Our target is the RBD domain of human Regulator of G-protein signaling 12: KHCCIHLPDGTSCVVAVKAGFSIKDILSGLCERHGINGAAADLFLVGGDKPLVLHQDSSILESRDLRLEKR

We began with this nanobody as the binder: EVQLLESGGGEVQPGGSLRLSCAASGFTISESIVSWYRQAPGKQREWVSTIDRDGDIFYAESVKGRFTISRDNAKNTLYLQMSSLRAEDTAVYYCAKDKYNDLFFFKDGTFQYWGQGTLVTVKP

Here is the predicted structure of the unmutated complex.
Amino acid sequence: KHCCIHLPDGTSCVVAVKAGFSIKDILSGLCERHGINGAAADLFLVGGDKPLVLHQDSSILESRDLRLEKR
Amino acid sequence: EVQLLESGGGEVQPGGSLRLSCAASGFTISESIVSWYRQAPGKQREWVSTIDRDGDIFYAESVKGRFTISRDNAKNTLYLQMSSLRAEDTAVYYCAKDKYNDLFFFKDGTFQYWGQGTLVTVKP
């Protein structure tokens, strides 16, 4: 089970998602690995304009396209 | 020190099979996110398959149904059983270990320790 996340530099990552891990866990891991300040970044559904709720379980992201944006 | 040593590559006819091995040292395969990647001549390195810490297994669409990833915890060795091989499977195959060992992984090849690779050639 995966989701796709588009990064600010125009590249993208595919991330495995699992029940029991939050969207915050994904955002934090992605930011840490890419040197992004996680306190100043949000995840969005592609085509959406509202930040994803960080405490939600990552399994809801299965097969979705996301974008990471720095504030 | 993390080390990965691939073996088992060679020449094979279309439709044939090969089993690749990756001997690991400096870490425990069963507690790690480990993957196979491949790189065809003139192309970018491509993710093939991953087995994560929970034993969940993931495949690239291009290899589903033909390749099987597995591990032998007693030998600390990762395997890739390849069958129904095609000319487009010709590549150097790399074993990789995720540096962070999180409960998720990234397919783009960043943050990996890499082996030296083993060449698989599927004859035309």

The site on the target had two sides. One was made of strands, with His2 and the run of Cys13, Val14, Val15 and Ala16. The other was helical, with Asp25, Ile26, Gly29, Leu30, Glu32, Arg33 and His34. Lys1, Lys18 and Phe21 lay in neighbouring loops.

Every structure and effect here was computed rather than measured, with outcomes resting on how a model rated each predicted interface. Each variant was built on the best design so far, which I'll call the reference, and compared with it. Numbering runs sequentially along each chain and follows no antibody scheme.

## Variant 1: position 105

Phe105→Ser, in the binder's CDR3 loop, was predicted to diminish binding. It replaced an aromatic ring with a small polar group. Neither this variant nor the starting nanobody could be placed reliably on the target, so we had no contacts to explain the result. The starting design remained the reference.

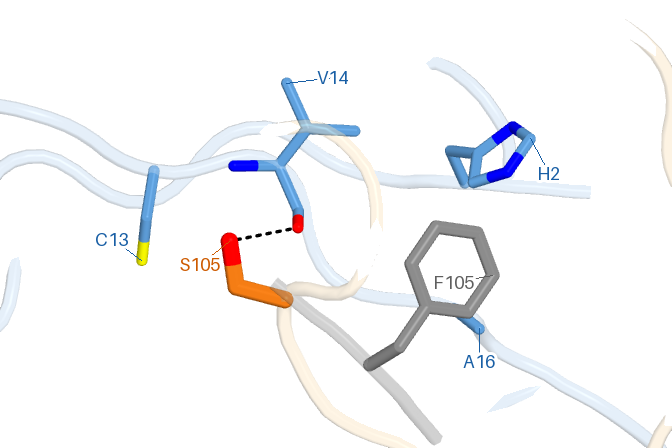
Phe105→Ser near target His2, Cys13, Val14 and Ala16, with the old side chain gray, the new one orange and target residues blue. In every panel, a dashed line is a polar contact in that particular model; the discussion ignores those that don't recur across predictions.

## Variant 2: positions 104 and 110

The CDR3 pair Phe104→Leu/Thr110→Arg was predicted to boost binding, and a well-defined complex appeared. Binder Leu104 nestled against target Val15, Gly29, Leu30 and Arg33, while its backbone hydrogen-bonded to Arg33. Binder Arg110 formed a salt bridge with target Asp9 and rested against Thr11, making a hydrogen bond there too.

Both made chemical sense: an aliphatic side chain on a largely nonpolar patch, and a long cation reaching an acid. Since they arrived together, we can't divide the credit. Both were carried forward.

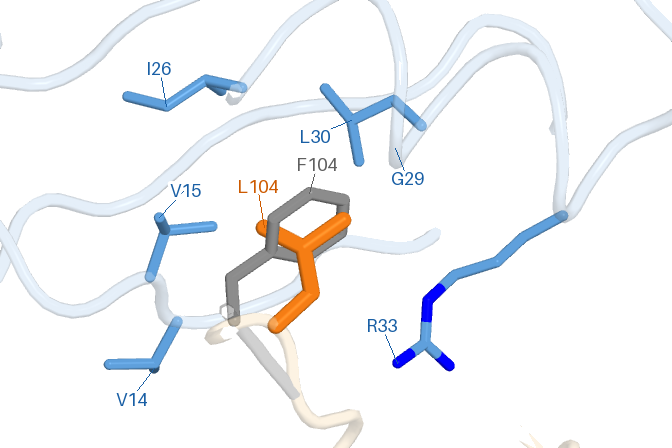
Phe104→Leu among target Val15, Ile26, Gly29, Leu30 and Arg33, with the old binder overlaid on the new pose.

## Variant 3: positions 105 and 110

With Phe105→Leu/Arg110→Tyr, predicted binding diminished sharply. In the reference, binder Phe105 lay against target Val14, and their backbones shared a hydrogen bond. Leucine removed that ring, and neutral tyrosine could not reproduce the salt bridge to target Asp9. Either loss might explain why the model could no longer position the nanobody with any certainty. Neither mutation was kept.

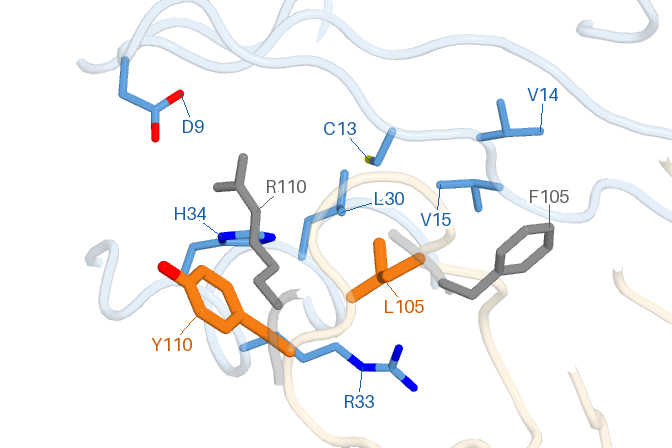
Phe105→Leu/Arg110→Tyr, with target residues including Asp9, Val14, Arg33 and His34.

## Variant 4: positions 101, 103 and 107

Asn101→Asp/Leu103→Gly/Lys107→Trp, all in CDR3, left predicted binding essentially unchanged. Position 101 had no lasting contact in either form. Binder Leu103 had leaned on target Lys18 and Phe21, whereas glycine only grazed Phe21.

Binder Lys107 had touched just target Val14, but tryptophan spread across His2, Val14, Val15 and Ala16 and added a backbone hydrogen bond with Val14. Notice that this broader contact brought no net gain. The reference stayed as it was.

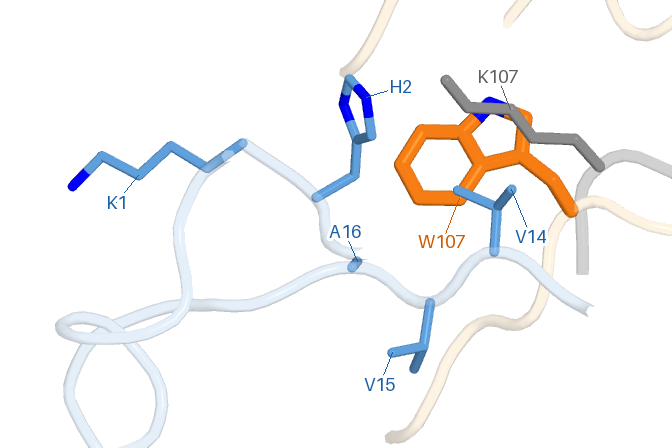
Lys107→Trp beside target Lys1, His2, Val14, Val15 and Ala16, with the old binder overlaid on the new pose.

## Variant 5: positions 101 and 103

Asn101→Asp/Leu103→Gly, this time with Lys107 left alone, was predicted to boost binding slightly and became the reference. Again binder Asp101 found no stable partner, and Gly103 only brushed target Phe21. The contacts don't explain the gain, although glycine may have let the loop bend more comfortably. Comparison with the previous variant also suggested that tryptophan at 107 offered no advantage in this background.

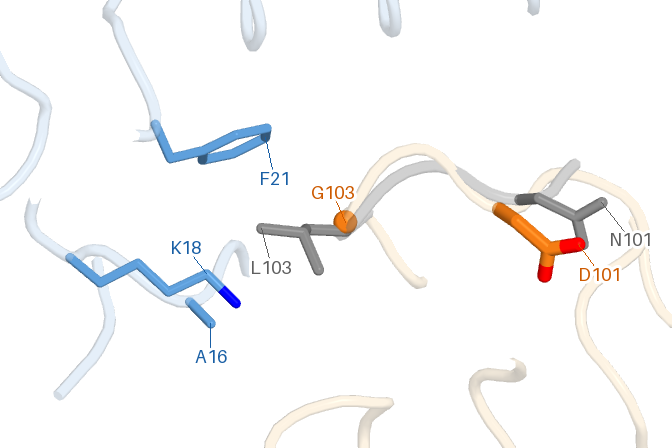
Asn101→Asp/Leu103→Gly, with target Ala16, Lys18 and Phe21.

## Variant 6: positions 58, 98 and 107

Next came Phe58→Leu/Asp98→Gln/Lys107→Met, which was predicted to boost binding greatly. In CDR2, Phe58 had rested on target His2 and Ala16, while leucine made only glancing contact with Lys1 and Ala16. In CDR3, Gln98 gave up the aspartate's salt bridge to target Arg33. Met107 stayed against target Val14 and gained a hydrogen bond between their backbones.

Nearby, binder Leu104 picked up target Asp25, and binder Phe106 took over its contact with Gly29. The loop may have settled better as a whole, but no single mutation was isolated. All three entered the reference.

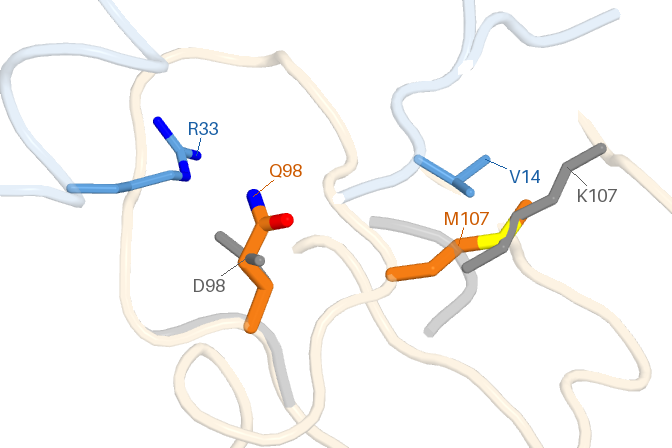
Asp98→Gln/Lys107→Met with target Val14 and Arg33, the old binder overlaid on the new pose.

## Variant 7: positions 103, 104 and 106

Gly103→Phe/Leu104→Phe/Phe106→Ser was predicted to diminish binding severely and was dropped. No dependable arrangement of the complex remained. In the reference, binder Leu104 had touched target Phe21, Asp25 and Ile26. Binder Phe106 had spanned both sides of the site, from Cys13 and Val15 to Gly29, Leu30 and Arg33.

Serine could hardly fill that space, and two new rings may have crowded the loop, though these effects couldn't be separated.

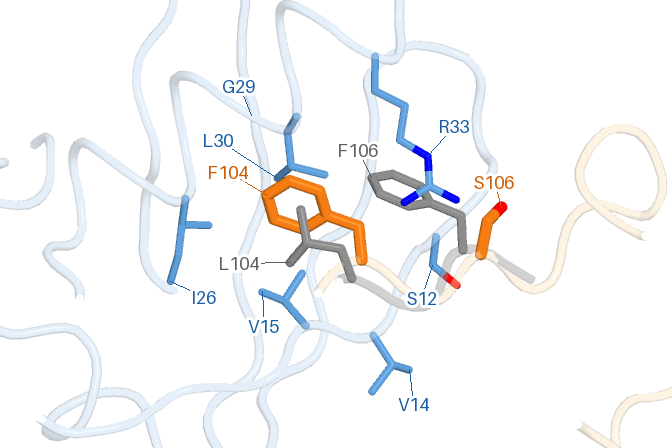
Leu104→Phe/Phe106→Ser near target Val15, Ile26, Gly29, Leu30 and Arg33, with the old binder overlaid on the new pose.

## Variant 8: position 107

On its own, Met107→Trp was predicted to boost binding. The backbone hydrogen bond with target Val14 survived, and packing extended from Val14 to His2, Val15 and Ala16, although binder Leu104 lost touch with target Asp25.

The broad, flat indole probably covered the strand surface better than a slender methionine. Remember that similar contacts hadn't helped in variant 4, where tryptophan replaced lysine, so its value may have depended on the residues at binder positions 58 and 98. Trp107 joined the reference.

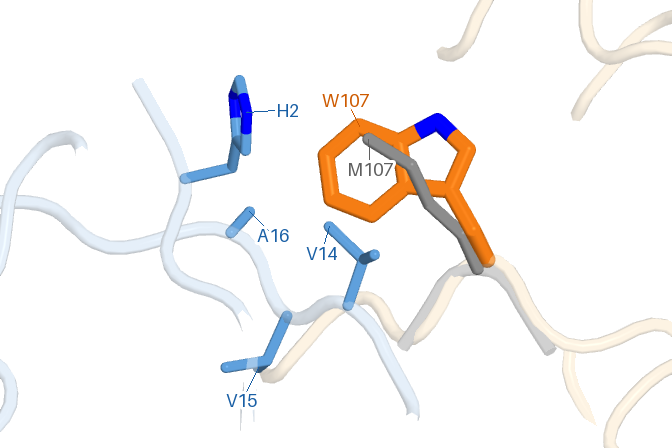
Met107→Trp beside target His2, Val14, Val15 and Ala16.

## Variant 9: positions 107 and 111

Predicted binding diminished steeply with Trp107→Lys/Phe111→Leu, and the reference stood. The nanobody's placement became uncertain. These mutations removed an aromatic CDR3 residue from each side of the site, since Trp107 had covered the strands and Phe111 had lain against target Arg33 and His34. Rings suit the flat faces of arginine and histidine, so either loss could have mattered.

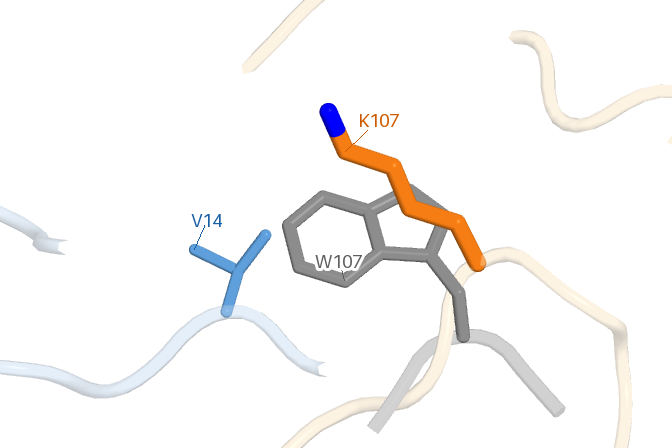
Trp107→Lys beside target Val14, with the old binder overlaid on the new pose.

## Variant 10: positions 98 and 107

Gln98→Asp/Trp107→Ile was predicted to diminish binding greatly. Binder Asp98 recovered its salt bridge with target Arg33, while the backbone of binder Leu104 lost its hydrogen bond to that same arginine, perhaps through competition. Ile107 kept the backbone bond with target Val14 but covered only that residue.

New contacts from binder Leu104 to target Asp25 and from binder Arg110 to target His34 evidently didn't compensate. The variant was set aside.

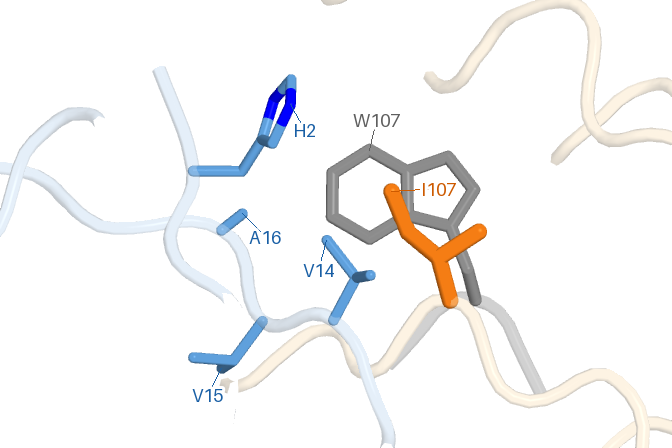
Trp107→Ile with target His2, Val14, Val15 and Ala16.

## Variant 11: position 102

A single CDR3 mutation, Asp102→Tyr, was predicted to diminish binding drastically. The aspartate had formed a salt bridge with target Arg33, despite sitting near the like charge of Glu32. Tyrosine removed the charge and added bulk, and the model found no convincing way to seat the binder. The salt bridge, the small size or both probably outweighed any repulsion. Asp102 stayed.

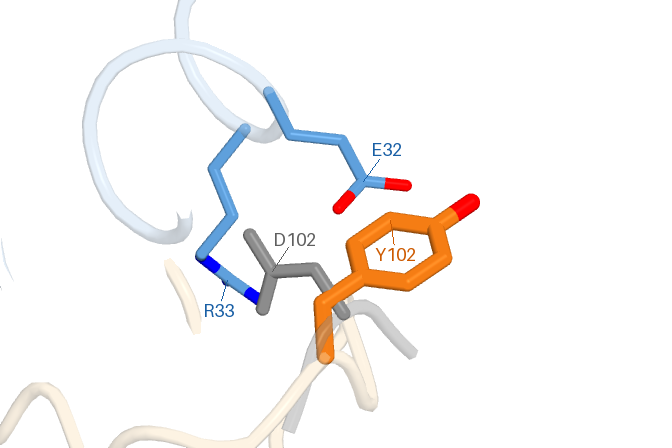
Asp102→Tyr near target Glu32 and Arg33, with the old binder overlaid on the new pose.

## Variant 12: position 106

For Phe106→Ile, the prediction was greatly diminished binding, and the complex lost its defined geometry. Isoleucine is hydrophobic too, but it is shorter and branches close to the backbone. It probably couldn't reach from target Cys13 and Val15 across to the helix as the ring had. Hydrophobicity alone seemed insufficient here, and the reference kept Phe106.

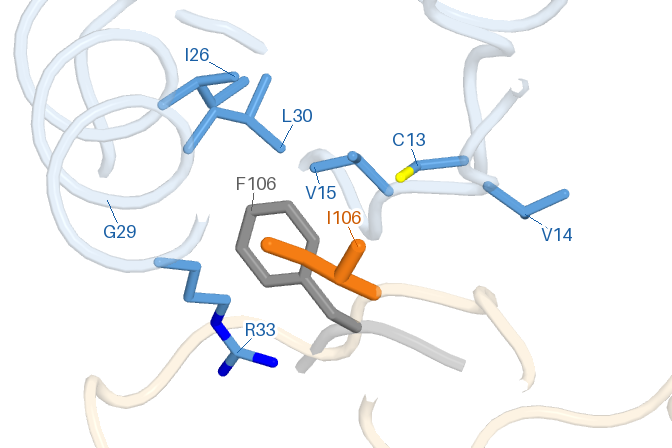
Phe106→Ile among target Cys13, Val15, Gly29, Leu30 and Arg33.

## Variant 13: positions 107 and 111

Trp107→Lys/Phe111→Asp was predicted to diminish binding heavily and wasn't retained. Lys107 scarcely reached target Val14. Asp111 made a salt bridge with target Arg33 but lacked the ring's contact with His34.

The whole binder also shifted. Its CDR2 residues Asp52 and Asp56 traded salt bridges with target Lys18 for hydrogen bonds to His2 and the Lys1 backbone, respectively. Binder Arg53 came near the like-charged Lys18, and binder Tyr100 left target Glu32. A new charge pair apparently couldn't repay so much disruption.

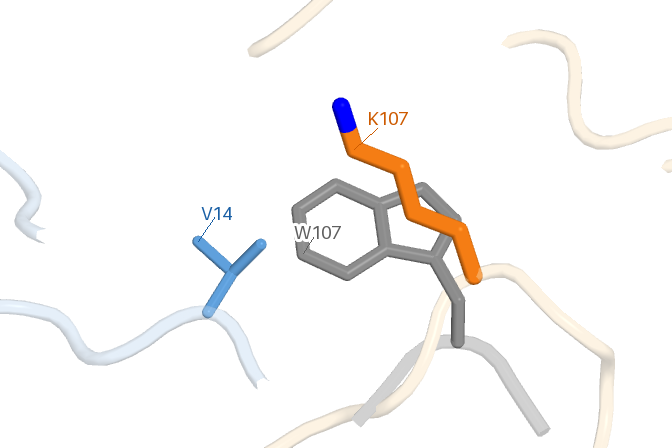
Trp107→Lys and target Val14, with the old binder overlaid on the new pose.

## Variant 14: positions 31, 53 and 107

Glu31→Ser/Arg53→Leu/Trp107→Ile diminished predicted binding by a wide margin, leaving the reference in place. Positions 31 in CDR1 and 53 in CDR2 had no persistent target contact before or after. Ile107 again held target Val14 but gave up His2, Val15 and Ala16, while binder Trp47 came against His2. Losing the indole at 107 was the most visible explanation, though indirect effects of the other mutations couldn't be excluded.

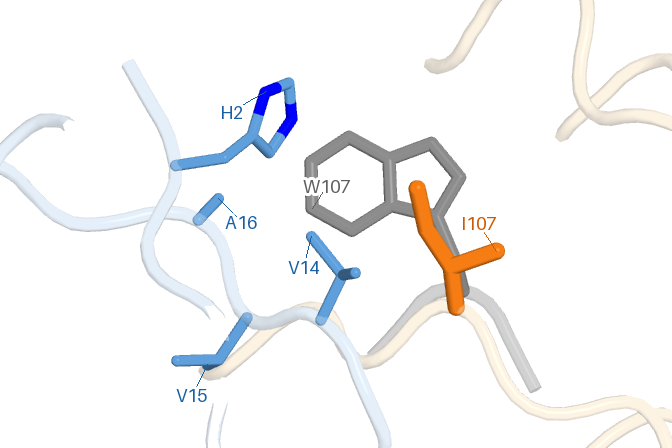
Trp107→Ile next to target His2, Val14, Val15 and Ala16.

## The resulting design and its lessons

The best design was variant 8: EVQLLESGGGEVQPGGSLRLSCAASGFTISESIVSWYRQAPGKQREWVSTIDRDGDILYAESVKGRFTISRDNAKNTLYLQMSSLRAEDTAVYYCAKQKYDDGLFFWDGRFQYWGQGTLVTVKP

It carried Phe58→Leu/Asp98→Gln/Asn101→Asp/Leu103→Gly/Phe104→Leu/Lys107→Trp/Thr110→Arg. Together these were predicted to boost binding greatly over the start, with a confidently modelled interface.

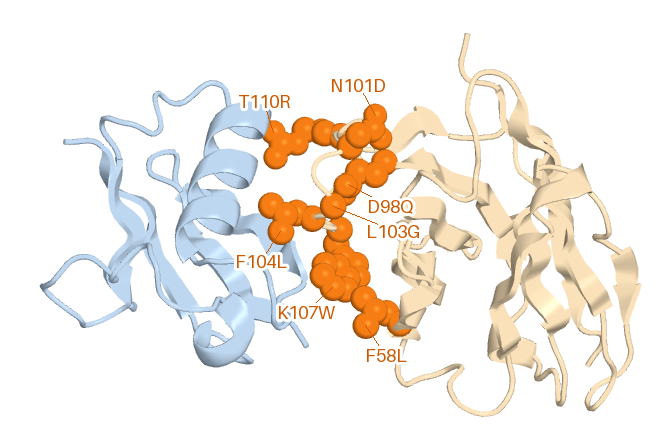
The whole final complex, with the target pale blue, the binder pale orange and side chains that differ from the start as orange spheres.

So what does this target want? The predictions favored a CDR3 that engaged strands and helix together. On the strands, binder Phe105 and Trp107 paired their backbones with target Ala16 and Val14, and a broad aromatic side chain at 107 did best in the final background. Binder Phe106 bridged to the helix, flanked by an aliphatic Leu104 on target Phe21 and Ile26, and by the rings of Tyr100 and Phe111 around target Arg33.

Around that core, the favored design placed acids against the target's basic residues: Asp102 at Arg33, and Asp52, Asp54 and Asp56 at Lys18, although those CDR2 acids were never mutated.

The predictions argued most directly against replacing the ring at 106 with a branched aliphatic group, or the small acid at 102 with a bulky neutral one. Every variant that removed Trp107 also fared far worse, though always with other mutations alongside. Nor did they reward simply adding salt bridges to target Arg33: the variants that introduced aspartate at 98 or 111 gained one, gave up aromatic packing, and were predicted to bind much more weakly.